User: This face of a DUF2283 domain-containing protein from Bacteria poses an awkward chemical problem. Acidic and basic side chains sit close together, with small and greasy residues between them, so a binder must match charges without wasting the apolar surface. An antibody Fv is the starting point.
The target sequence is: MQITYDREVDALYIRFLKATVTTREVAEGIAVDYAADGRVAGIEILDANKRLKDLEVLRHVVFEETGPDTSTPT
The starting VH and VL are: VH: EVQLEESGGGLVTPGGSLRLSCAASGYSISSYEHSWVRQTPEKRLEWVAFIDEDGDIISYPDTVKGRFTISRDDAKNTLYLQMSSLQSEDTAMYYCTREVQRRFEYWGRGTTLTVSS VL: QAVVTQESALTTSPGETVTLTCRSSTGAVTDSNKANWVQEKPDHLFTGLIGAMGKRMAGVPVRFSGSLIGGKAALTITGAQTEDEAIYFCALLYGTTWVFGGGTKLTVL

Folding the sequences together gives this model.
Amino acid sequence: MQITYDREVDALYIRFLKATVTTREVAEGIAVDYAADGRVAGIEILDANKRLKDLEVLRHVVFEETGPDTSTPT
Amino acid sequence: EVQLEESGGGLVTPGGSLRLSCAASGYSISSYEHSWVRQTPEKRLEWVAFIDEDGDIISYPDTVKGRFTISRDDAKNTLYLQMSSLQSEDTAMYYCTREVQRRFEYWGRGTTLTVSS
Amino acid sequence: QAVVTQESALTTSPGETVTLTCRSSTGAVTDSNKANWVQEKPDHLFTGLIGAMGKRMAGVPVRFSGSLIGGKAALTITGAQTEDEAIYFCALLYGTTWVFGGGTKLTVL
């Protein structure tokens, strides 16, 4: 996963997969890029300072797996 | 200050070859996408090559595919367009342009290619 | 294959609102076409104005806006100024291929 912020255009991009995409604006200033198989390849947030209020959150990313672990052991 | 400077244009006979250069300054070319776009004598713009920030995605229109090759040298911060099998319809002003997420930003001032007998 | 069509010329006056359009031969312009607007001023001075999703590029005055209207891409200049006299190209993306329109010459009198 790659997160990029372009300071010149104030746009945030989250890339999960590098692929040729089709794009859909799902809300004002928020677009989703889809790969050919329908997987989400990326998310773009325009006017990120306005929409996220505080971009400092990007300097601290916490990944937590929550909820019950229902995986079956091999 | 972001700047793009094309060079290497000139006069070439049909069937000839030429390499254009695009020297970038004020940024690292490895952080952005780039395209070559040409303006014909009829004032039409034609896209001719694209390279992504990693060099993993490269594309061309059918009109130049197999004849034109985009490449880059990150150490020199320079993009290239190698052109071969040149024809009269390749006569144009060639521009290097920086893209970010499929948005054209900065353009160079262009370099002229003339293909003539 | 795809043909991108723009008005060849438009005339406006300072303070007026003008809208330039960009049509695709393949159908309605969508977000996947990543519509871009590029300005050409005298001595081959090209700059990106409006990028995909109507994003105004850095340093572009707020009077320029981009949208999708009636199946076309549109560039609207609200309160045109004399320095806006230029040629405006739209570009649409089809997969990995950019296709430019023929450009609109905007005259501001």
How does the starting design meet the site?

Expert: Every structure and every verdict here is computed from a modelled interface, not measured. Numbering runs sequentially along each chain. In the model, VH D52, D54 and D56 in CDR-H2 pair with target K18, and E53 pairs with R15. In CDR-H3, R98 pairs with target E8 and R103 with E44, while V100 packs on D6 and Q101 on Y13. On VL, K34 pairs with target D33 and K55 with D47, and M53 packs on E25 and L46.

User: Take VL K55→W in CDR-L2. Is the interaction with the target likely to be reinforced?

Expert: No, it is likely undermined, and the starting design stays the running best. K55 hydrogen-bonds to the backbone of target V9, packs on V9 and L46, and pairs with D47. W55 cannot be placed with confidence. A plausible reason is that tryptophan, though large, has no positive charge to offer D47.

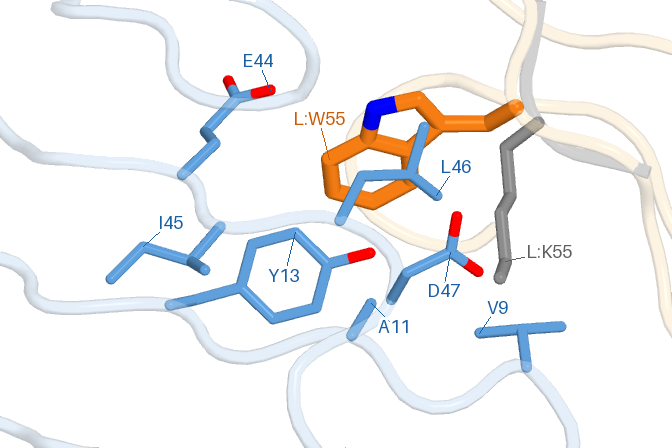
VL K55→W near target residues V9, L46 and D47, with the old side chain gray, the new one orange and the target blue. The close-ups each come from a single predicted structure, whose polar contacts are dashed; only those that persist from model to model count as bonds in the text.

User: Next, VH V100→Y in CDR-H3 comes together with VL A58→P in CDR-L2. Is the pair an upgrade over the running best for binding?

Expert: Yes, it's a predicted upgrade, and both replacements carry forward. V100 only packs on target D6. Y100 keeps that contact and adds hydrogen bonds to the T4 side chain and to the backbones of T4 and A11. P58 packs on V9 as well as E8. Tyrosine's polar hydroxyl probably helps, but the pair is not separated, so neither replacement can claim the gain.

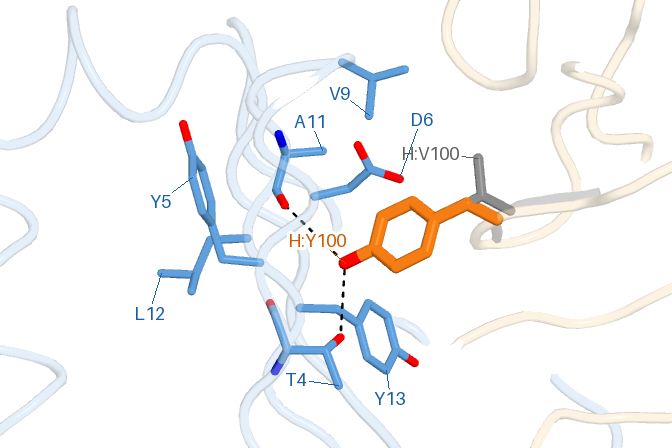
VH V100→Y near target residues T4, D6 and A11.

User: Now VH D52→Y and D56→N, both in CDR-H2. In which direction do they shift affinity for the target?

Expert: Downward; affinity likely drops, and the running best stands. Both aspartates pair with target K18. Y52 still packs on that lysine, but N56 has no steady contact. The likely cost is the loss of two negative charges facing a positive one, though the variant cannot say which matters more.

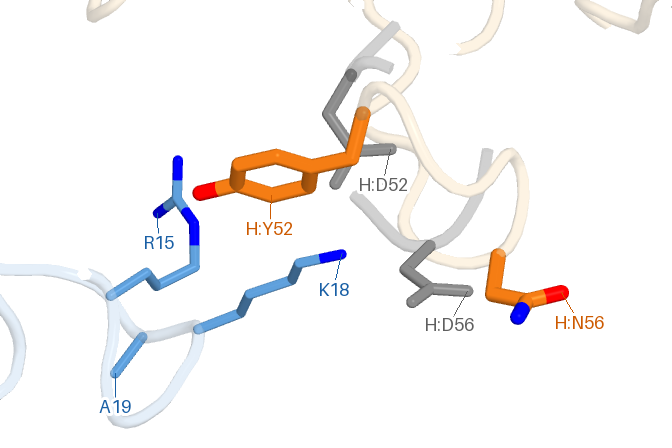
VH D52→Y and D56→N near target residues R15, K18 and A19.

User: Consider three CDR-H3 replacements on VH: Y100→T, R103→K and E105→I. Is the interaction likely reinforced?

Expert: No, it is likely undermined, so none is kept. T100 still touches target D6 but loses the hydrogen bonds to T4 and A11. K103 keeps the salt bridge with E44, and I105 removes a negative charge that sat close to D6 and E8. Threonine's smaller size may account for some of the loss, but the three replacements are not separated.

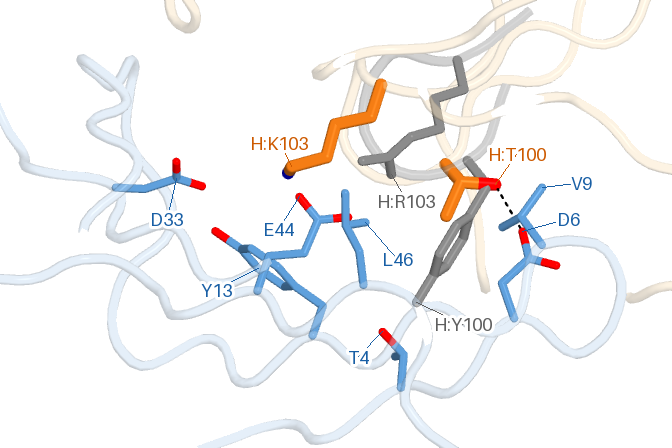
VH Y100→T and R103→K near target residues T4, D6 and E44.

User: VH R103→M, alone. Is it an upgrade over the running best?

Expert: No, it's a predicted downgrade, and R103 stays. The arginine pairs with target E44, whereas the model cannot settle where M103 goes. In this background, the probable cost is that methionine has no charge to answer the glutamate.

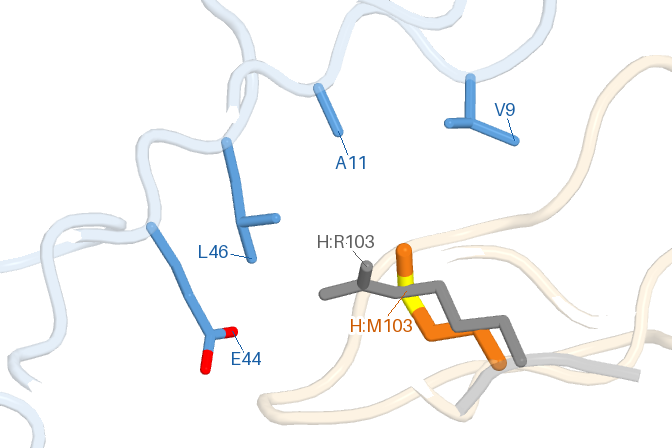
VH R103→M near target residues V9, A11, E44 and L46.

User: VH Y32→F in CDR-H1 removes a single hydroxyl. Which way does affinity shift?

Expert: Neither direction; affinity is likely about unchanged, and Y32 is retained. Y32 hydrogen-bonds to target D6 and packs on it, while F32 makes only slight contact there. Elsewhere, VH E53 gains a salt bridge with K18, which may offset the lost hydrogen bond.

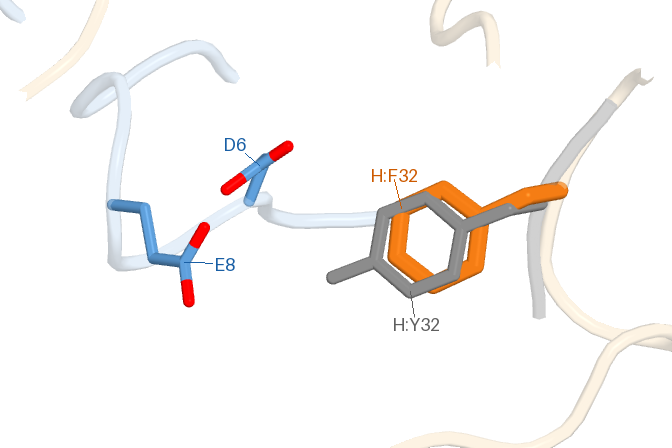
VH Y32→F near target residues D6 and E8.

User: VH E33→Y in CDR-H1 is paired with VH R103→L in CDR-H3. Is the interaction likely reinforced?

Expert: No, it is likely left about as it is, and the running best does not change. E33 hardly meets target R15, while Y33 hydrogen-bonds to it. L103 gives up the salt bridge with E44 and packs on V9 instead. VL K55 moves its salt bridge from D47 to E44 and loses its hydrogen bond to V9. Gains and losses may roughly cancel.

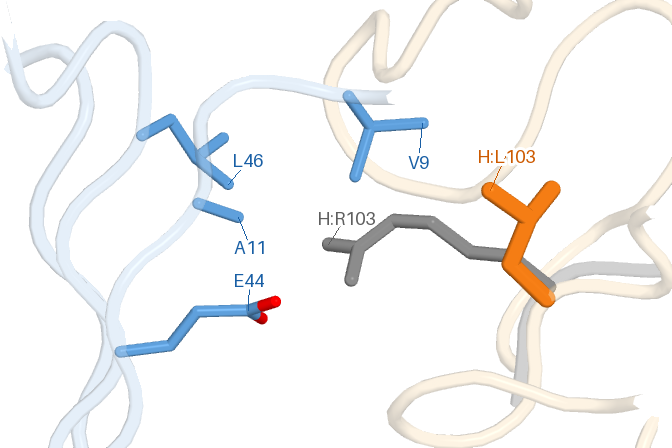
VH R103→L near target residues V9, A11, E44 and L46.

User: Try VH D54→E in CDR-H2 with VL D31→T and K34→I in CDR-L1. Is this an upgrade?

Expert: No, it's a large predicted downgrade, and all three are dropped. D54 pairs with target K18. D31 packs on T23 and hydrogen-bonds to the backbone of E25, despite like charge nearby. K34 bonds to T23 and pairs with D33. None of the new side chains has a confident position. Isoleucine cannot replace lysine's charge opposite D33, which may be part of the cost.

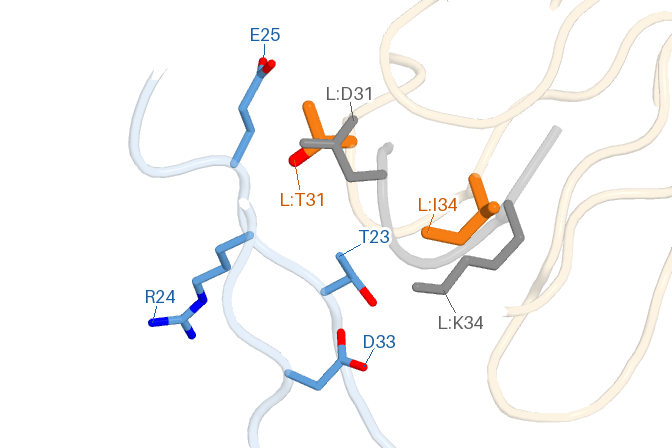
VL D31→T and K34→I near target residues T23, E25 and D33.

User: VH D52→G, Y100→E and Y106→I come together. In which direction does affinity shift?

Expert: Downward; affinity likely drops, and the running best stays. G52 scarcely meets target T20 and no longer pairs with K18. E100 and I106 have no steady contacts, where Y100 bonded to T4 and A11 and Y106 to E8. The modelled binder also sits differently on the target, so contacts cannot be compared one for one. A glutamate near acidic D6 is a plausible problem.

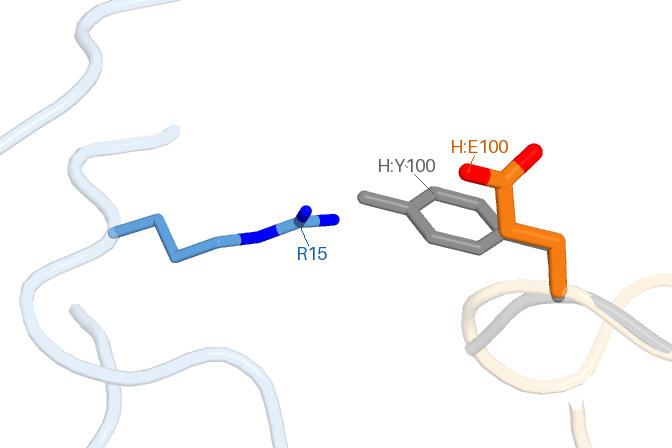
VH Y100→E near target residue R15, with the old binder laid onto the new pose.

User: VH I57→M in CDR-H2 swaps one apolar side chain for another. Is the interaction likely reinforced?

Expert: Yes, likely reinforced, and M57 joins the running best. Both side chains pack on target K18, and the only other change is that VL S32 now packs on T22. The contacts explain little of the gain; methionine's longer, more flexible chain may simply suit the lysine better.

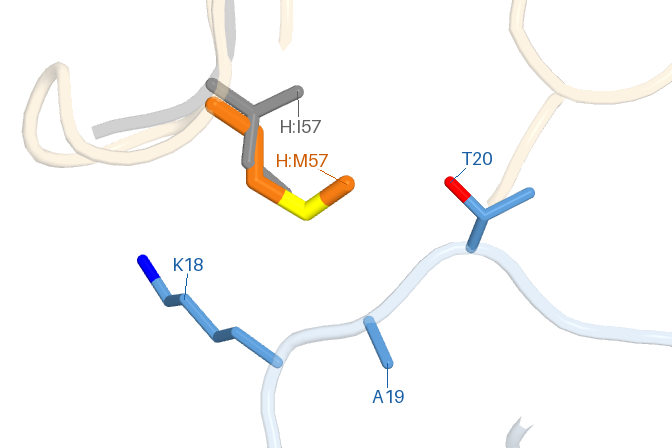
VH I57→M near target residues K18, A19 and T20.

User: VH R98→N and R103→N are combined with VL M53→A. Is this an upgrade over the running best?

Expert: No, it's a large predicted downgrade, and nothing is kept. R98 pairs with target D6 and E8, R103 pairs with E44, and M53 packs on E25 and L46. All three replacements are placed without confidence. Removing two positive charges from an acidic area probably hurts, though the shortened M53 may contribute too.

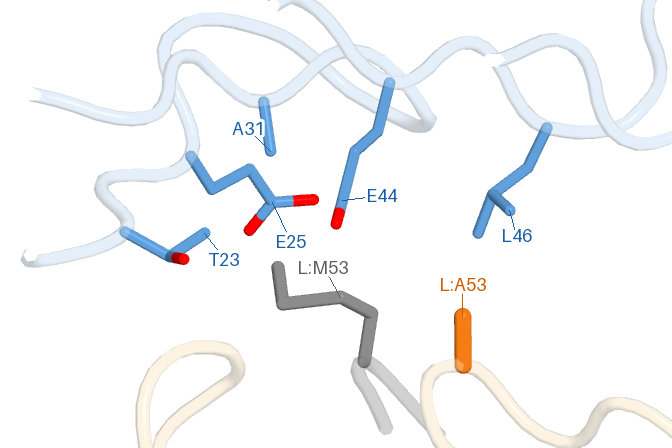
VL M53→A near target residues E25, A31 and L46.

User: VH M57→I and Y100→V are joined by VL K34→L. Which way does affinity shift?

Expert: Downward, and by a large margin; the running best stands. M57 packs on target K18, Y100 bonds to T4 and A11, and K34 bonds to T23 and pairs with D33. The model is unsure of all three new side chains. The likely common thread at Y100 and K34 is lost polarity, but the shares cannot be divided.

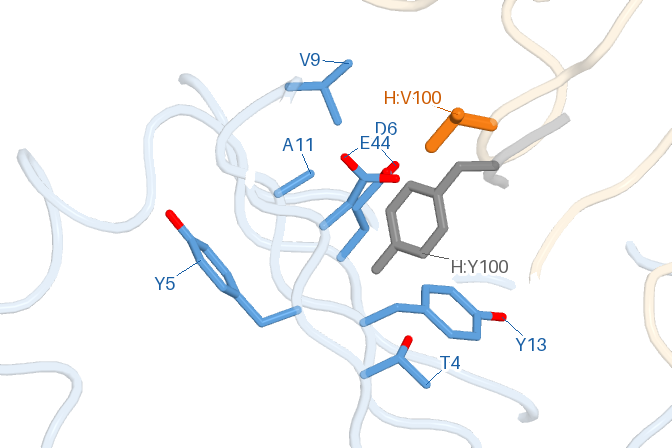
VH Y100→V near target residues T4, D6, V9 and A11.

User: VH Q101→M and R103→M in CDR-H3 come with VL A52→I in CDR-L2. Is the interaction likely reinforced?

Expert: Yes, likely reinforced, and by a large margin; all three carry forward. Q101 packs only on target Y13, while M101 packs on A11, L12, Y13 and E44. I52 packs on L46, where A52 had no steady contact. M103 gives up the salt bridge with E44 for slight contacts, but VL K34 now pairs with E44. Better cover of the apolar surface is the probable reason. R103→M lost when tried alone, so its effect appears to depend on its surroundings.

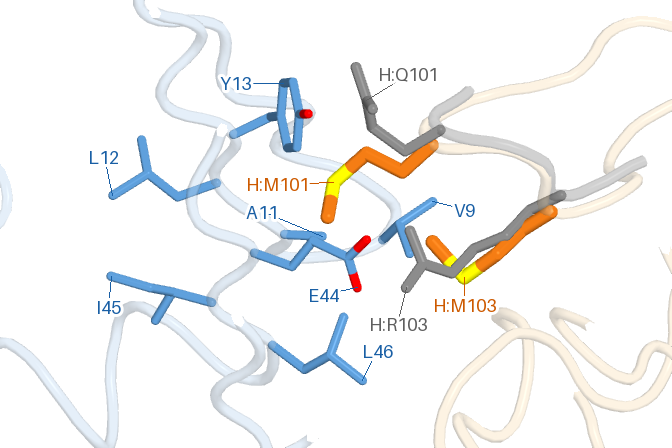
VH Q101→M and R103→M near target residues A11, L12, Y13 and E44.

User: VH M101→R, alone, puts a positive charge near acidic residues. Is it an upgrade?

Expert: No, it's a large predicted downgrade, and M101 stays. R101 gains salt bridges with target D33 and E44 and a hydrogen bond to Y13, but it loses the packing on A11 and L12 and sits near the like charge of R15. VH Y100 also loses its hydrogen bond to the T4 backbone. The new charge pairs probably do not repay the lost apolar contact.

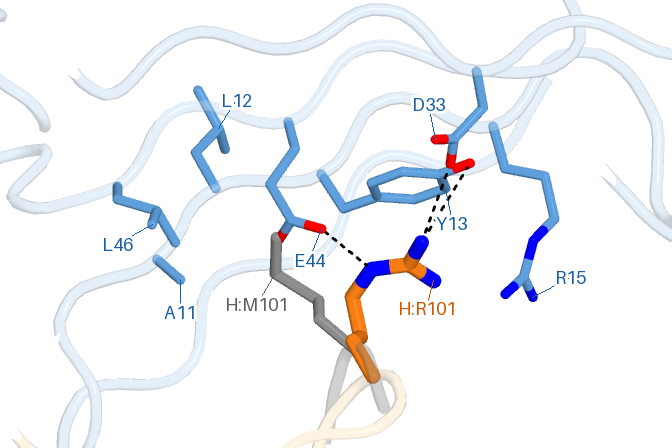
VH M101→R near target residues A11, L12, Y13, D33 and E44.

User: VH Y100→V and M101→Q are combined with VL I52→A. In which direction does affinity shift?

Expert: Downward, and strongly, so the running best is unchanged. V100 packs on target D6 and V9 but loses the hydrogen bonds to T4 and A11. Q101 keeps only Y13, and A52 makes little contact with L46. VL K34 also loses its contacts with T23 and D33. Smaller or more polar side chains probably cover this surface less well, but the three effects are not separated.

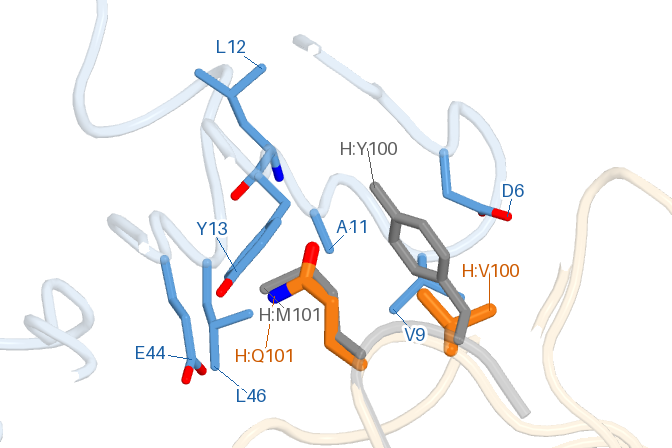
VH Y100→V and M101→Q near target residues D6, V9, A11, L12 and Y13.

User: VH Y32→D in CDR-H1 is paired with VL S32→V in CDR-L1. Is the interaction likely reinforced?

Expert: No, it is likely undermined, and badly; both originals stay. Y32 bonds to target D6, whereas D32 brings a like charge close to it. V32 packs on T22 and R24 but loses the hydrogen bond S32 makes to the T23 backbone. Repulsion at D6 is a likely contributor, though the pair is not separated.

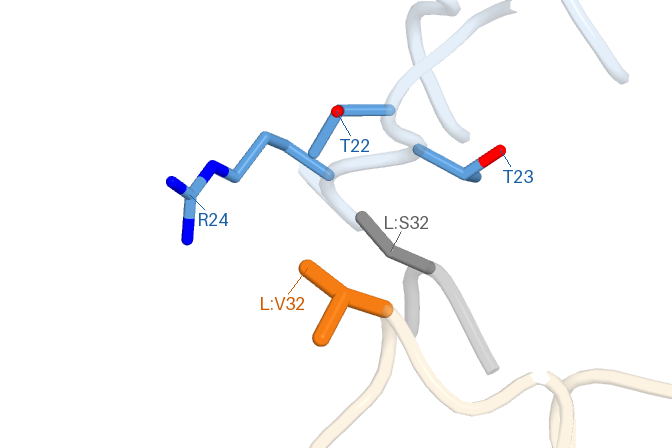
VL S32→V near target residues T22, T23 and R24.

User: VH D54→N is joined by VL D31→R. Is this an upgrade over the running best?

Expert: No, it's a large predicted downgrade, and neither is kept. N54 only grazes target K18 and loses the salt bridge. R31 gains one with E25, where D31 had like charge nearby, but loses its packing on T23 and its hydrogen bond to the E25 backbone. These contacts do not clearly explain so large a drop.

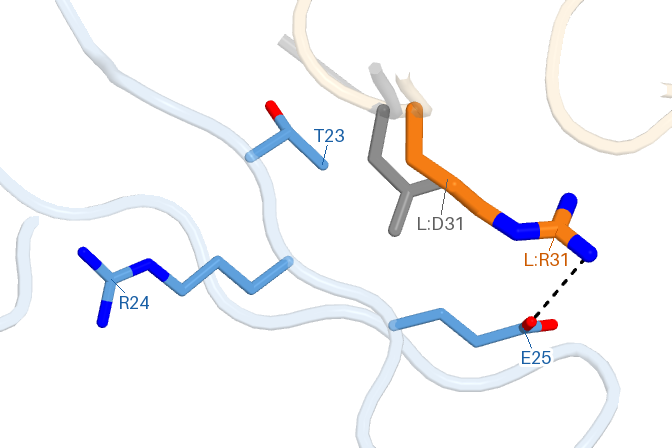
VL D31→R near target residues T23, R24 and E25.

User: VH D54→Q, alone. Which way does affinity shift?

Expert: Neither direction; affinity is likely about unchanged, and D54 remains. Q54 replaces the salt bridge to target K18 with a hydrogen bond. D52 and D56 still face that lysine, which may be why the lost charge costs so little.

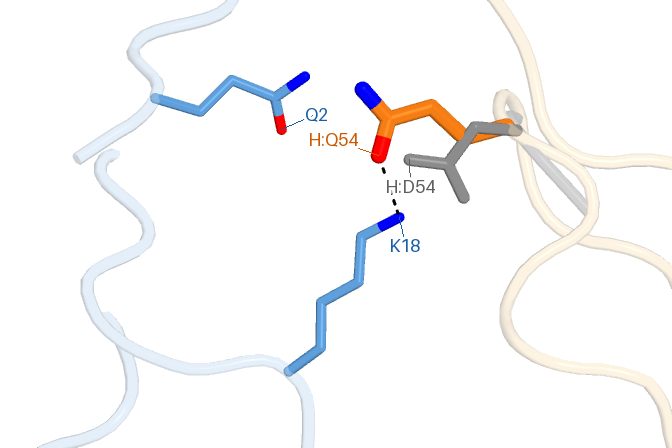
VH D54→Q near target residues Q2 and K18.

User: Which design comes out best overall?

Expert: The one that gained VH Q101→M, R103→M and VL A52→I, on top of VH V100→Y, I57→M and VL A58→P. It is predicted to bind far better than the starting design.
The best design's VH and VL are: VH: EVQLEESGGGLVTPGGSLRLSCAASGYSISSYEHSWVRQTPEKRLEWVAFIDEDGDMISYPDTVKGRFTISRDDAKNTLYLQMSSLQSEDTAMYYCTREYMRMFEYWGRGTTLTVSS VL: QAVVTQESALTTSPGETVTLTCRSSTGAVTDSNKANWVQEKPDHLFTGLIGIMGKRMPGVPVRFSGSLIGGKAALTITGAQTEDEAIYFCALLYGTTWVFGGGTKLTVL

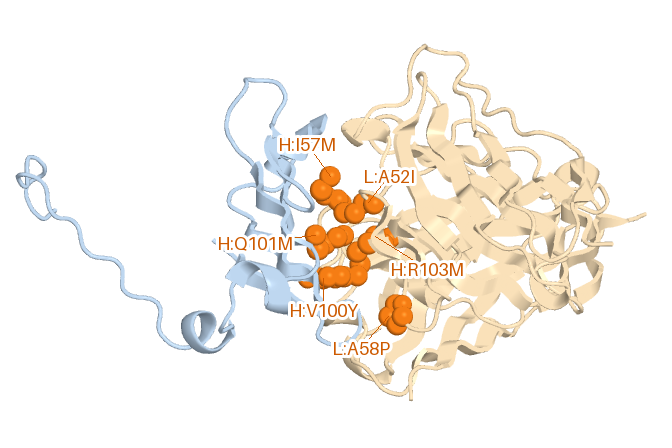
The whole final complex, target pale blue and binder pale orange, with the side chains that differ from the start as orange spheres.

User: So what does this target want from a binder?

Expert: The predictions favor an acidic CDR-H2 around target K18, with D52 and D56 kept. At VH 54, glutamine alone is tolerated, so that charge looks less critical. M57 is preferred over isoleucine beside the same lysine.

In CDR-H3, the predictions favor tyrosine at VH 100, where it can both pack and hydrogen-bond around T4, D6 and A11. Threonine, glutamate and valine all appear in losing variants, though always with other replacements. VH 101 wants a flexible apolar side chain over A11, L12 and Y13; arginine there, tested alone, loses heavily. VH 103 depends on context, with arginine favored early and methionine accepted beside M101 and I52. R98 looks worth keeping opposite D6, but it was only changed in company.

At VH 32, an aromatic side chain suits D6, with or without the hydroxyl, while aspartate is a risk. On VL, lysine is favored at 55, near D47, and probably at 34, near D33 and E44. Apolar I52 and M53 suit the surface around L46, and P58 sits well by E8 and V9, though none of these three was tested alone. What to avoid is acid facing D6, loss of the lysines that meet the acidic residues, and charge in place of apolar cover at VH 101, even when it finds new salt bridges.